# Reshaping a minibinder for phage tail assembly chaperone G

The surface covered by this binder was mostly helical. One stretch offered leucine, isoleucine and methionine side chains among polar neighbors, while other helices and short loops contributed glutamate, tyrosine, histidine and proline. The target was phage tail assembly chaperone G from the Bacillus subtilis group, and its partner was a 90-residue minibinder.

Target sequence: MIEIKLRINGEDKEFTQDFVPLTLHKKALELEKYAATVNANDVEEMDKLLDKRFSLITAAFDKQFTKDELKKGFNALTAKDTFYDIIYVGLLNHPTREEIKELESKQADELGKLIAKAMETNQNN

Starting binder: MSRAERELREALEIVEKEIEKIERSSSSSATGIKEFKDIKKDVKARFRRSGLREYDSLFENSEFPHVKREQLRLLKTVRQALEFQLAMRS

Co-folded model of the target and the binder:
Amino acid sequence: MIEIKLRINGEDKEFTQDFVPLTLHKKALELEKYAATVNANDVEEMDKLLDKRFSLITAAFDKQFTKDELKKGFNALTAKDTFYDIIYVGLLNHPTREEIKELESKQADELGKLIAKAMETNQNN
Amino acid sequence: MSRAERELREALEIVEKEIEKIERSSSSSATGIKEFKDIKKDVKARFRRSGLREYDSLFENSEFPHVKREQLRLLKTVRQALEFQLAMRS
């Protein structure tokens, strides 16, 4: 299930979708392939990428809101996390932001053990 | 400079270059799976040739090898290990 909160006509509205057709998964993969070619320092290329992401999200919610309503109601302060949760987690089956934090913690713990062992060996020598 | 130190310095250059490349990309899937796996294999082999086989655990396979954040997680952890090992040898 994917969900998004938009401000439309001064009101916060929440939309959900529990069905994502395989054609949208394919479109999300194609958009990611395009995104890999975009120069992050080029404002026009980044704007084009943003516009394509809005089109994809509007389609994913079965046009429960228009693309214009999405653009105007989208909270810029949470945009990165919202794009990740909808496009990458929802459409592309990427790990959740919480799963990523857990993986980061596990690997940091493993590195800490390796460092501690190396320092212990150096002290005994 | 010992061979082990040379291997680790070259690995650090490889890792730092790849981190910069991935961070420059606007995609969450910034580096192809094959390219990422090849870099992992190369850097892991350099750790092994440097007598640091205990670091094998940092190179475990991920369920999400195509995810930018996952690639960065591994590379940044490996960078820390390289910086530590080079500091120990200075």

All the structures and binding outcomes here were computed rather than measured. Each mutant was made from the working design, meaning the best binder up to that point, and compared with it.

## M to L at position 88

The substitution evaluated was M to L at position 88, and the mutant was predicted to bind about as tightly as the start. Methionine on the binder's fourth helix had rested against target N122, which the shorter leucine hardly reached. That contact seemed to matter little, and methionine stayed.

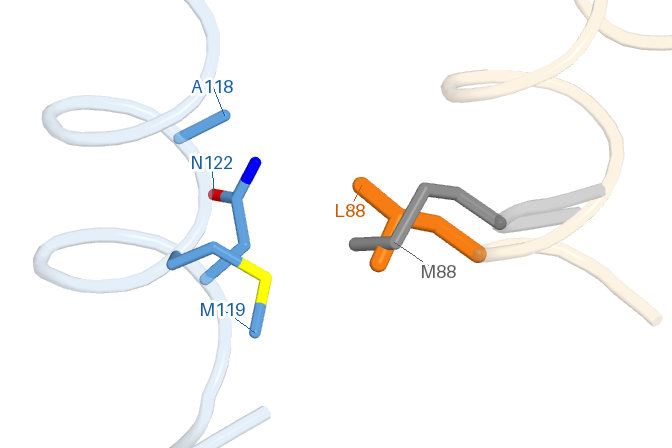
M to L at position 88 beside target A118, M119 and N122, with the old side chain gray, the new one orange and target residues blue. The close-ups each come from a single predicted structure, whose polar contacts are dashed; the text counts only contacts that most of the models share.

## L to A at position 58

Carrying L to A at position 58, the binder was predicted to be weaker. Leucine on the third helix had lain against target L111 and L114, with its backbone hydrogen-bonded to Q107. The mutant could not be placed reliably, so it is only an inference that alanine was too small. Leucine was kept.

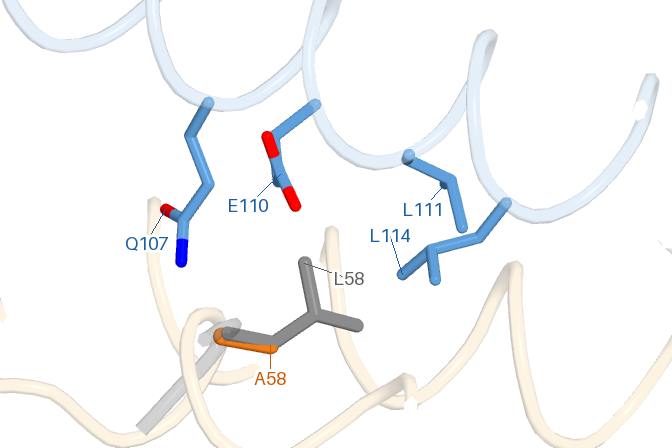
L to A at position 58, laid onto the earlier design's pose, with target Q107, E110, L111 and L114.

## S to G at position 28

For S to G at position 28, predicted affinity went sharply up. In this binder loop, serine had leaned on target Y88 and made a backbone hydrogen bond to E32. Glycine's backbone bonded to both. With no side chain, glycine can approach closely and adopt unusual backbone angles, which probably suited this spot. The mutant became the working design.

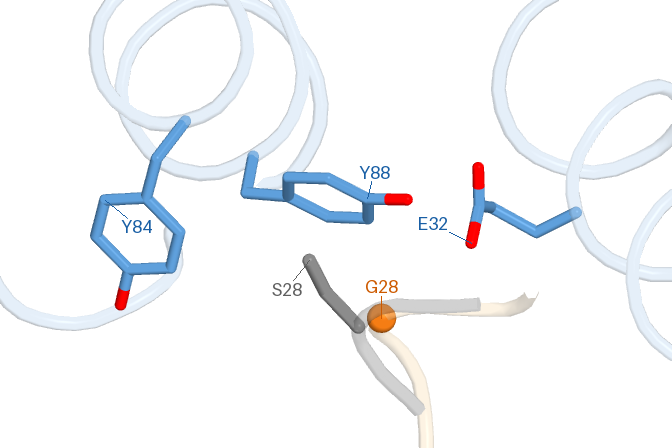
S to G at position 28 with target E32, Y84 and Y88.

## G to A at position 28, L to F at position 74

Following G to A at position 28 and L to F at position 74, the target was expected to be bound less well. Alanine touched target Y84 and Y88 and kept the backbone bond to Y88, but lost the one to E32. On the fourth helix, leucine had grazed target Q107, and phenylalanine found no steady partner. Binder R69 also lost target Y84, and binder T77 lost Q107. Neither substitution could be blamed alone, and neither was kept.

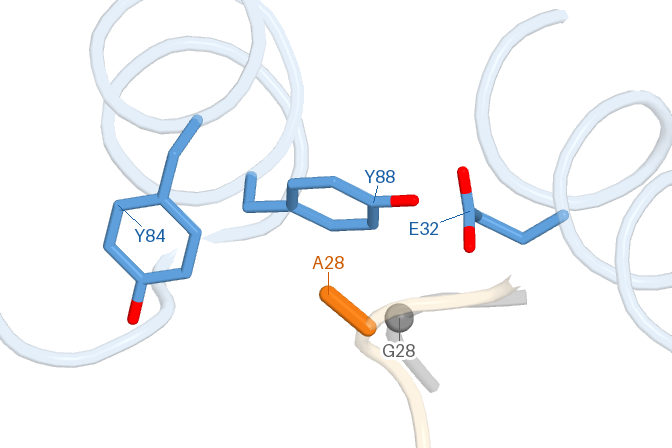
G to A at position 28 with target E32, Y84 and Y88.

## S to R at position 27

The binder was modified through S to R at position 27, and its modelled affinity fell. This loop serine had hydrogen-bonded to both the backbone and side chain of target E32. Arginine lay against E32, A35 and A36 without those bonds, suggesting that a well-placed hydroxyl was worth more than a complementary charge. Serine stayed.

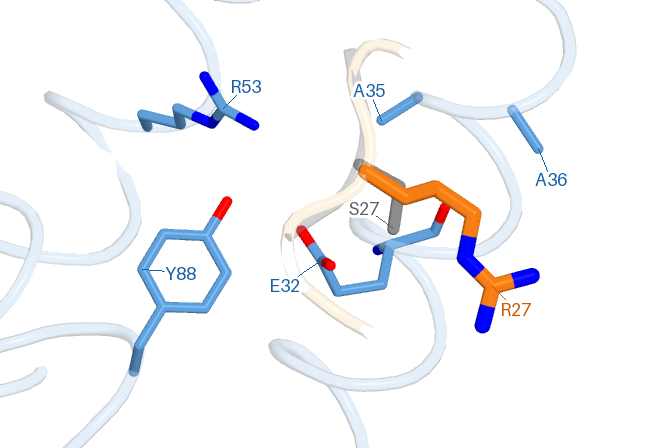
S to R at position 27 with target E32, A35, A36, R53 and Y88.

## S to A at position 27, G to I at position 28

Under evaluation were S to A at position 27 and G to I at position 28, which gave a far looser binder in the prediction. No dependable bound arrangement emerged. Alanine removed the hydroxyl that had bonded to target E32, and isoleucine added bulk where glycine had approached E32 and Y88. Either could have unsettled the loop, and both were dropped.

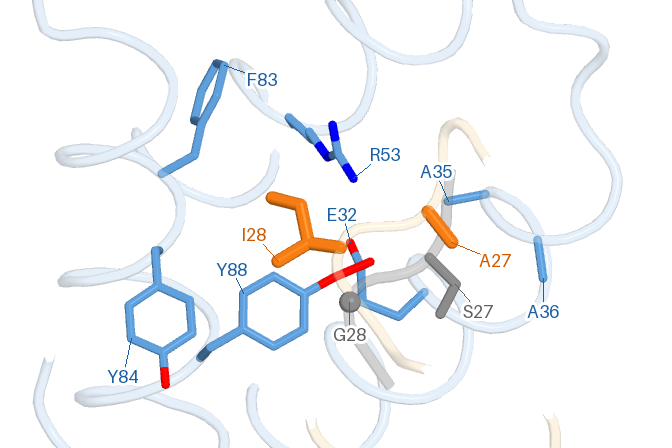
S to A at position 27 and G to I at position 28 near target E32, A35, A36, Y84 and Y88.

## G to S at position 28, V to S at position 67

With G to S at position 28 and V to S at position 67, the binder was predicted to be much weaker. Position 28 lost its backbone bond to target E32. In another binder loop, position 67 kept target H94 but traded P95 for Y84. Fourth-helix contacts with target L103 and Q107 also thinned. Undoing the glycine could plausibly explain much of the drop, leaving the effect of S67 unclear. Neither was retained.

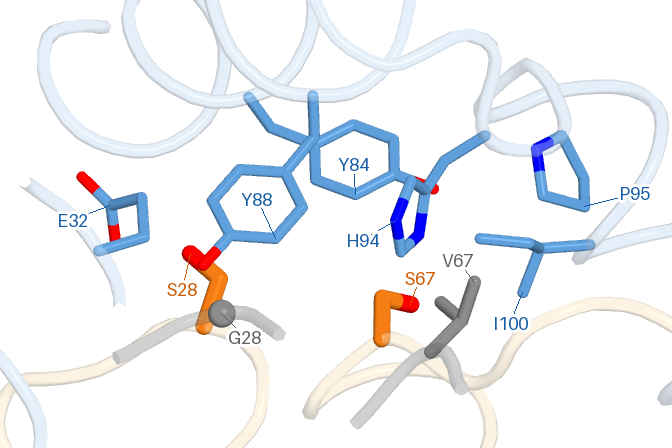
G to S at position 28 and V to S at position 67 with target E32, Y84, Y88, H94 and P95.

## V to P at position 67

For V to P at position 67, computed affinity went down. Valine had nestled against target H94 and P95, whereas proline reached only H94. Proline also restricts the backbone, so a changed loop shape may have contributed. Valine remained.

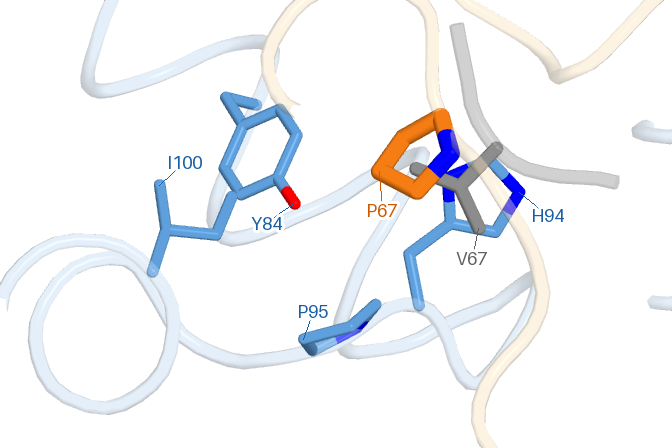
V to P at position 67 with target Y84, H94, P95 and I100.

## S to N at position 25, G to A at position 28

After S to N at position 25 and G to A at position 28, binding was expected to be worse. Either residue at loop position 25 only brushed target A36. Alanine touched target Y88 but lacked glycine's backbone bonds. Binder S26 lost its bond to target R53 and binder R69 lost Y84, although binder F64 gained H94 and L103. The pair was discarded, and the result fitted a preference for glycine without isolating it.

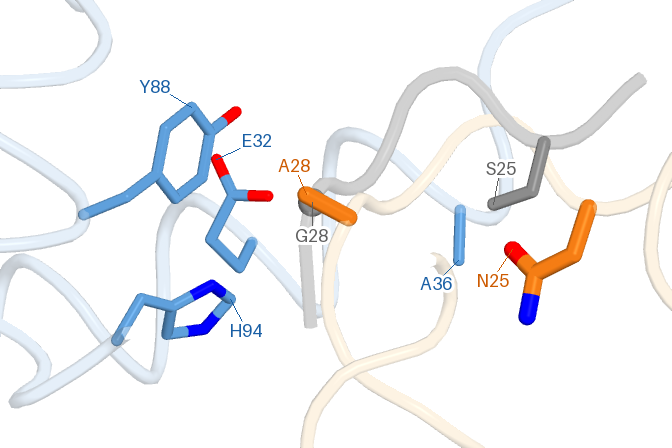
S to N at position 25 and G to A at position 28 with target E32, A36, Y88 and H94.

## F to Y at position 84

When the binder was altered by F to Y at position 84, its predicted affinity declined. Phenylalanine on the fourth helix had covered target I115, A118 and M119. Tyrosine lost A118, and binder S57 stopped resting against target E110. The added hydroxyl was probably a poor match for this nonpolar patch, and phenylalanine stayed.

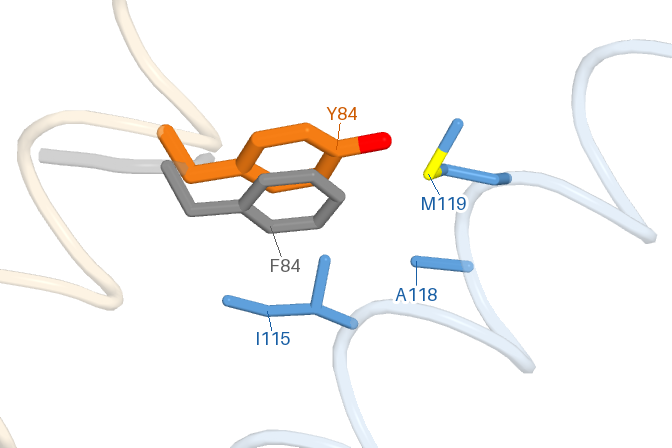
F to Y at position 84 with target I115, A118 and M119.

## L to F at position 58, Q to V at position 85

This mutant combined L to F at position 58 with Q to V at position 85, and was modelled as a far looser binder. Leucine had fitted against target E110, L111 and L114, while the fourth-helix glutamine scarcely met A118. The mutant's placement was too uncertain to read contacts from. An aromatic ring may have crowded the site, but valine could also have contributed. Both were rejected.

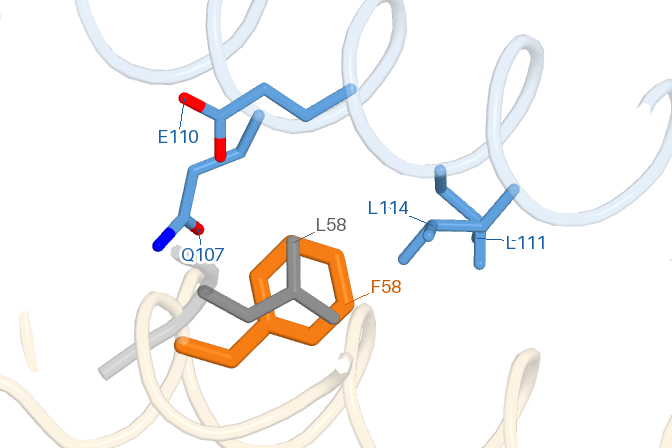
L to F at position 58 with target Q107, E110, L111 and L114.

## R to S at position 73

Carrying R to S at position 73, the binder was predicted to be stronger. Arginine on the fourth helix had stretched along target L103 and E104 and hydrogen-bonded to Q107. Serine kept only the bond to Q107, while binder E70 settled against L103. A short side chain may have made that bond at less cost in lost flexibility. This became the working design.

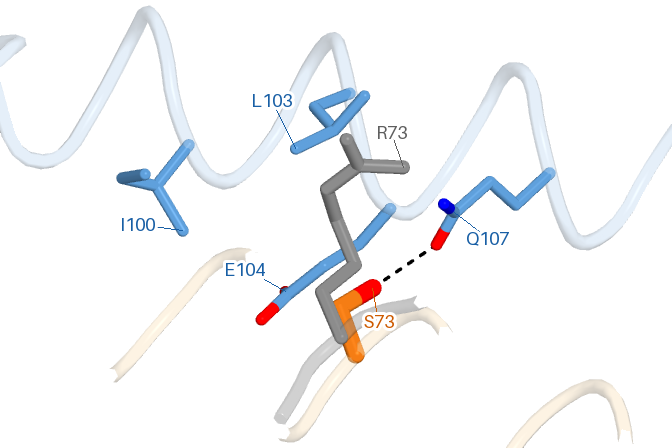
R to S at position 73 with target I100, L103, E104 and Q107.

## Y to F at position 55

For Y to F at position 55, computed affinity was essentially flat. Both rings reached from the third helix to target L114, suggesting that the hydroxyl added little. The working design kept tyrosine.

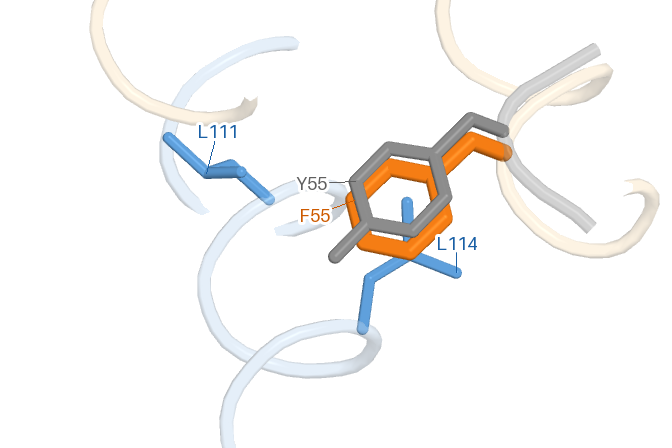
Y to F at position 55 with target L111 and L114.

## S to T at position 29, E to A at position 70

Following S to T at position 29 and E to A at position 70, the target was expected to be bound better. The loop serine had offered only a backbone bond to target E32. Threonine kept it and added hydrogen bonds and close contact with E32 and H94, perhaps because its branched side chain held the hydroxyl in place. Binder S26 also gained bonds to the target backbone at A35 and V38.

On the fourth helix, glutamate had rested on target L103, whereas alanine merely skimmed I100 and L103, and binder R69 lost target Y84. Alanine favors helices and may have helped that way, so the credit could not be divided. Both substitutions entered the working design.

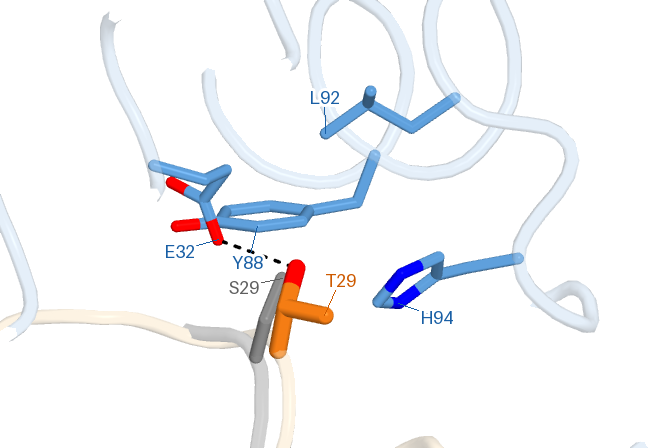
S to T at position 29 with target E32, Y88, L92 and H94.

## V to L at position 67

The binder was changed through V to L at position 67, and its modelled affinity dropped. Leucine kept target H94 and P95 and also reached I100, but binder F64 lost I100 and binder T29 no longer pressed against target E32. The longer side chain may have displaced its neighbors. Valine was retained.

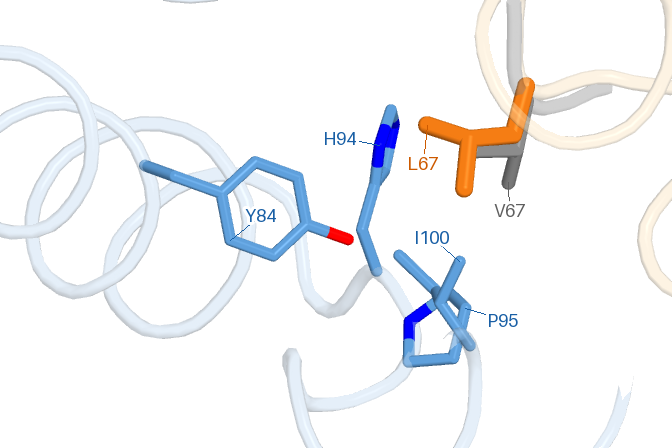
V to L at position 67 with target Y84, H94, P95 and I100.

## T to N at position 77

The substitution tested was T to N at position 77, and predicted binding was about as tight as the working design's. Both small polar residues sat on the fourth helix against target Q107 and L111, which probably explained the tolerance. Threonine stayed.

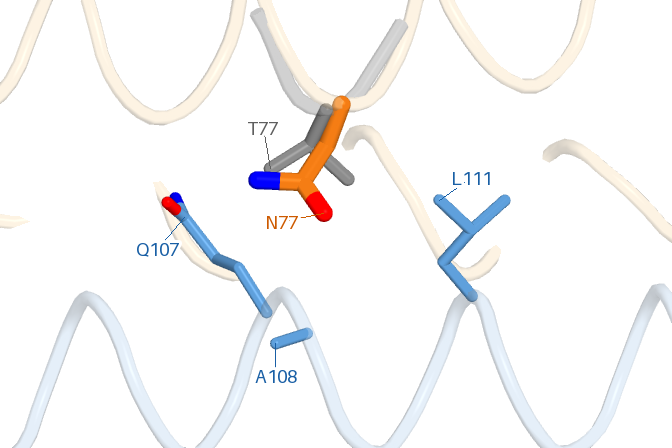
T to N at position 77 with target Q107, A108 and L111.

## L to I at position 58

Bearing L to I at position 58, the binder was predicted to be about as strong as the working design. Leucine had touched target E110, L111 and L114, while isoleucine kept only E110. The contacts did not explain the unchanged outcome, though similar size and hydrophobicity may have sufficed. Leucine remained.

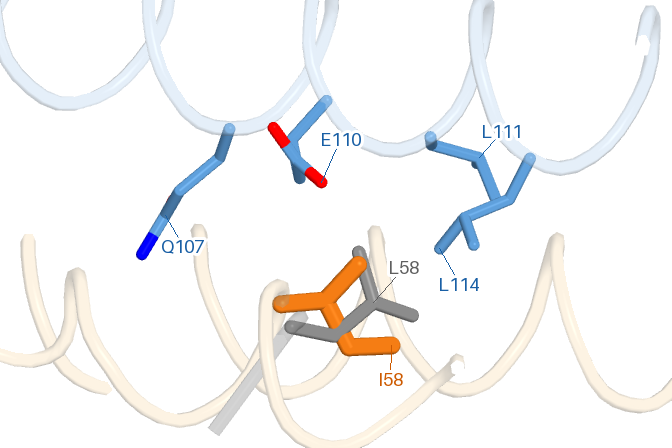
L to I at position 58 with target Q107, E110, L111 and L114.

## The resulting design

The best design in the series carried S to G at position 28, S to T at position 29, E to A at position 70 and R to S at position 73. It was predicted to bind far better than the start, and its interface was modelled with confidence.

Final binder: MSRAERELREALEIVEKEIEKIERSSSGTATGIKEFKDIKKDVKARFRRSGLREYDSLFENSEFPHVKRAQLSLLKTVRQALEFQLAMRS

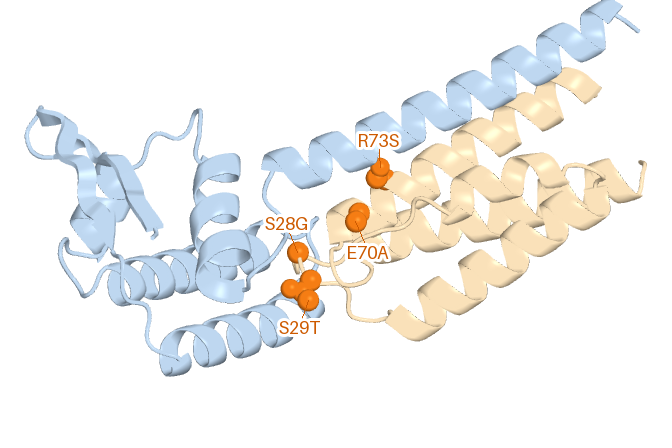
The whole final complex, with the target pale blue, the binder pale orange and side chains that differ from the start as orange spheres.

## What this target wants from a binder

The predictions favored a close-fitting, hydrogen-bonding loop against target E32, A35, Y88 and H94. That meant serine at binder position 27 and, most clearly, glycine at 28. Threonine at 29 was favored together with alanine at 70.

Along the target's nonpolar helical stretch, they favored a medium aliphatic side chain at binder position 58, either leucine or isoleucine, and phenylalanine at 84 against target I115, A118 and M119. Elsewhere, valine at binder position 67 suited target H94 and P95, and serine at 73 was preferred to arginine as a partner for target Q107. Binder positions 55, 77 and 88 tolerated the conservative substitutions tried.

The predictions argued against arginine at 27, alanine at 58, proline or leucine at 67, and tyrosine at 84. Every mutant that replaced glycine at 28 also fared worse, as did the one with phenylalanine at 58, although each of those carried a second substitution.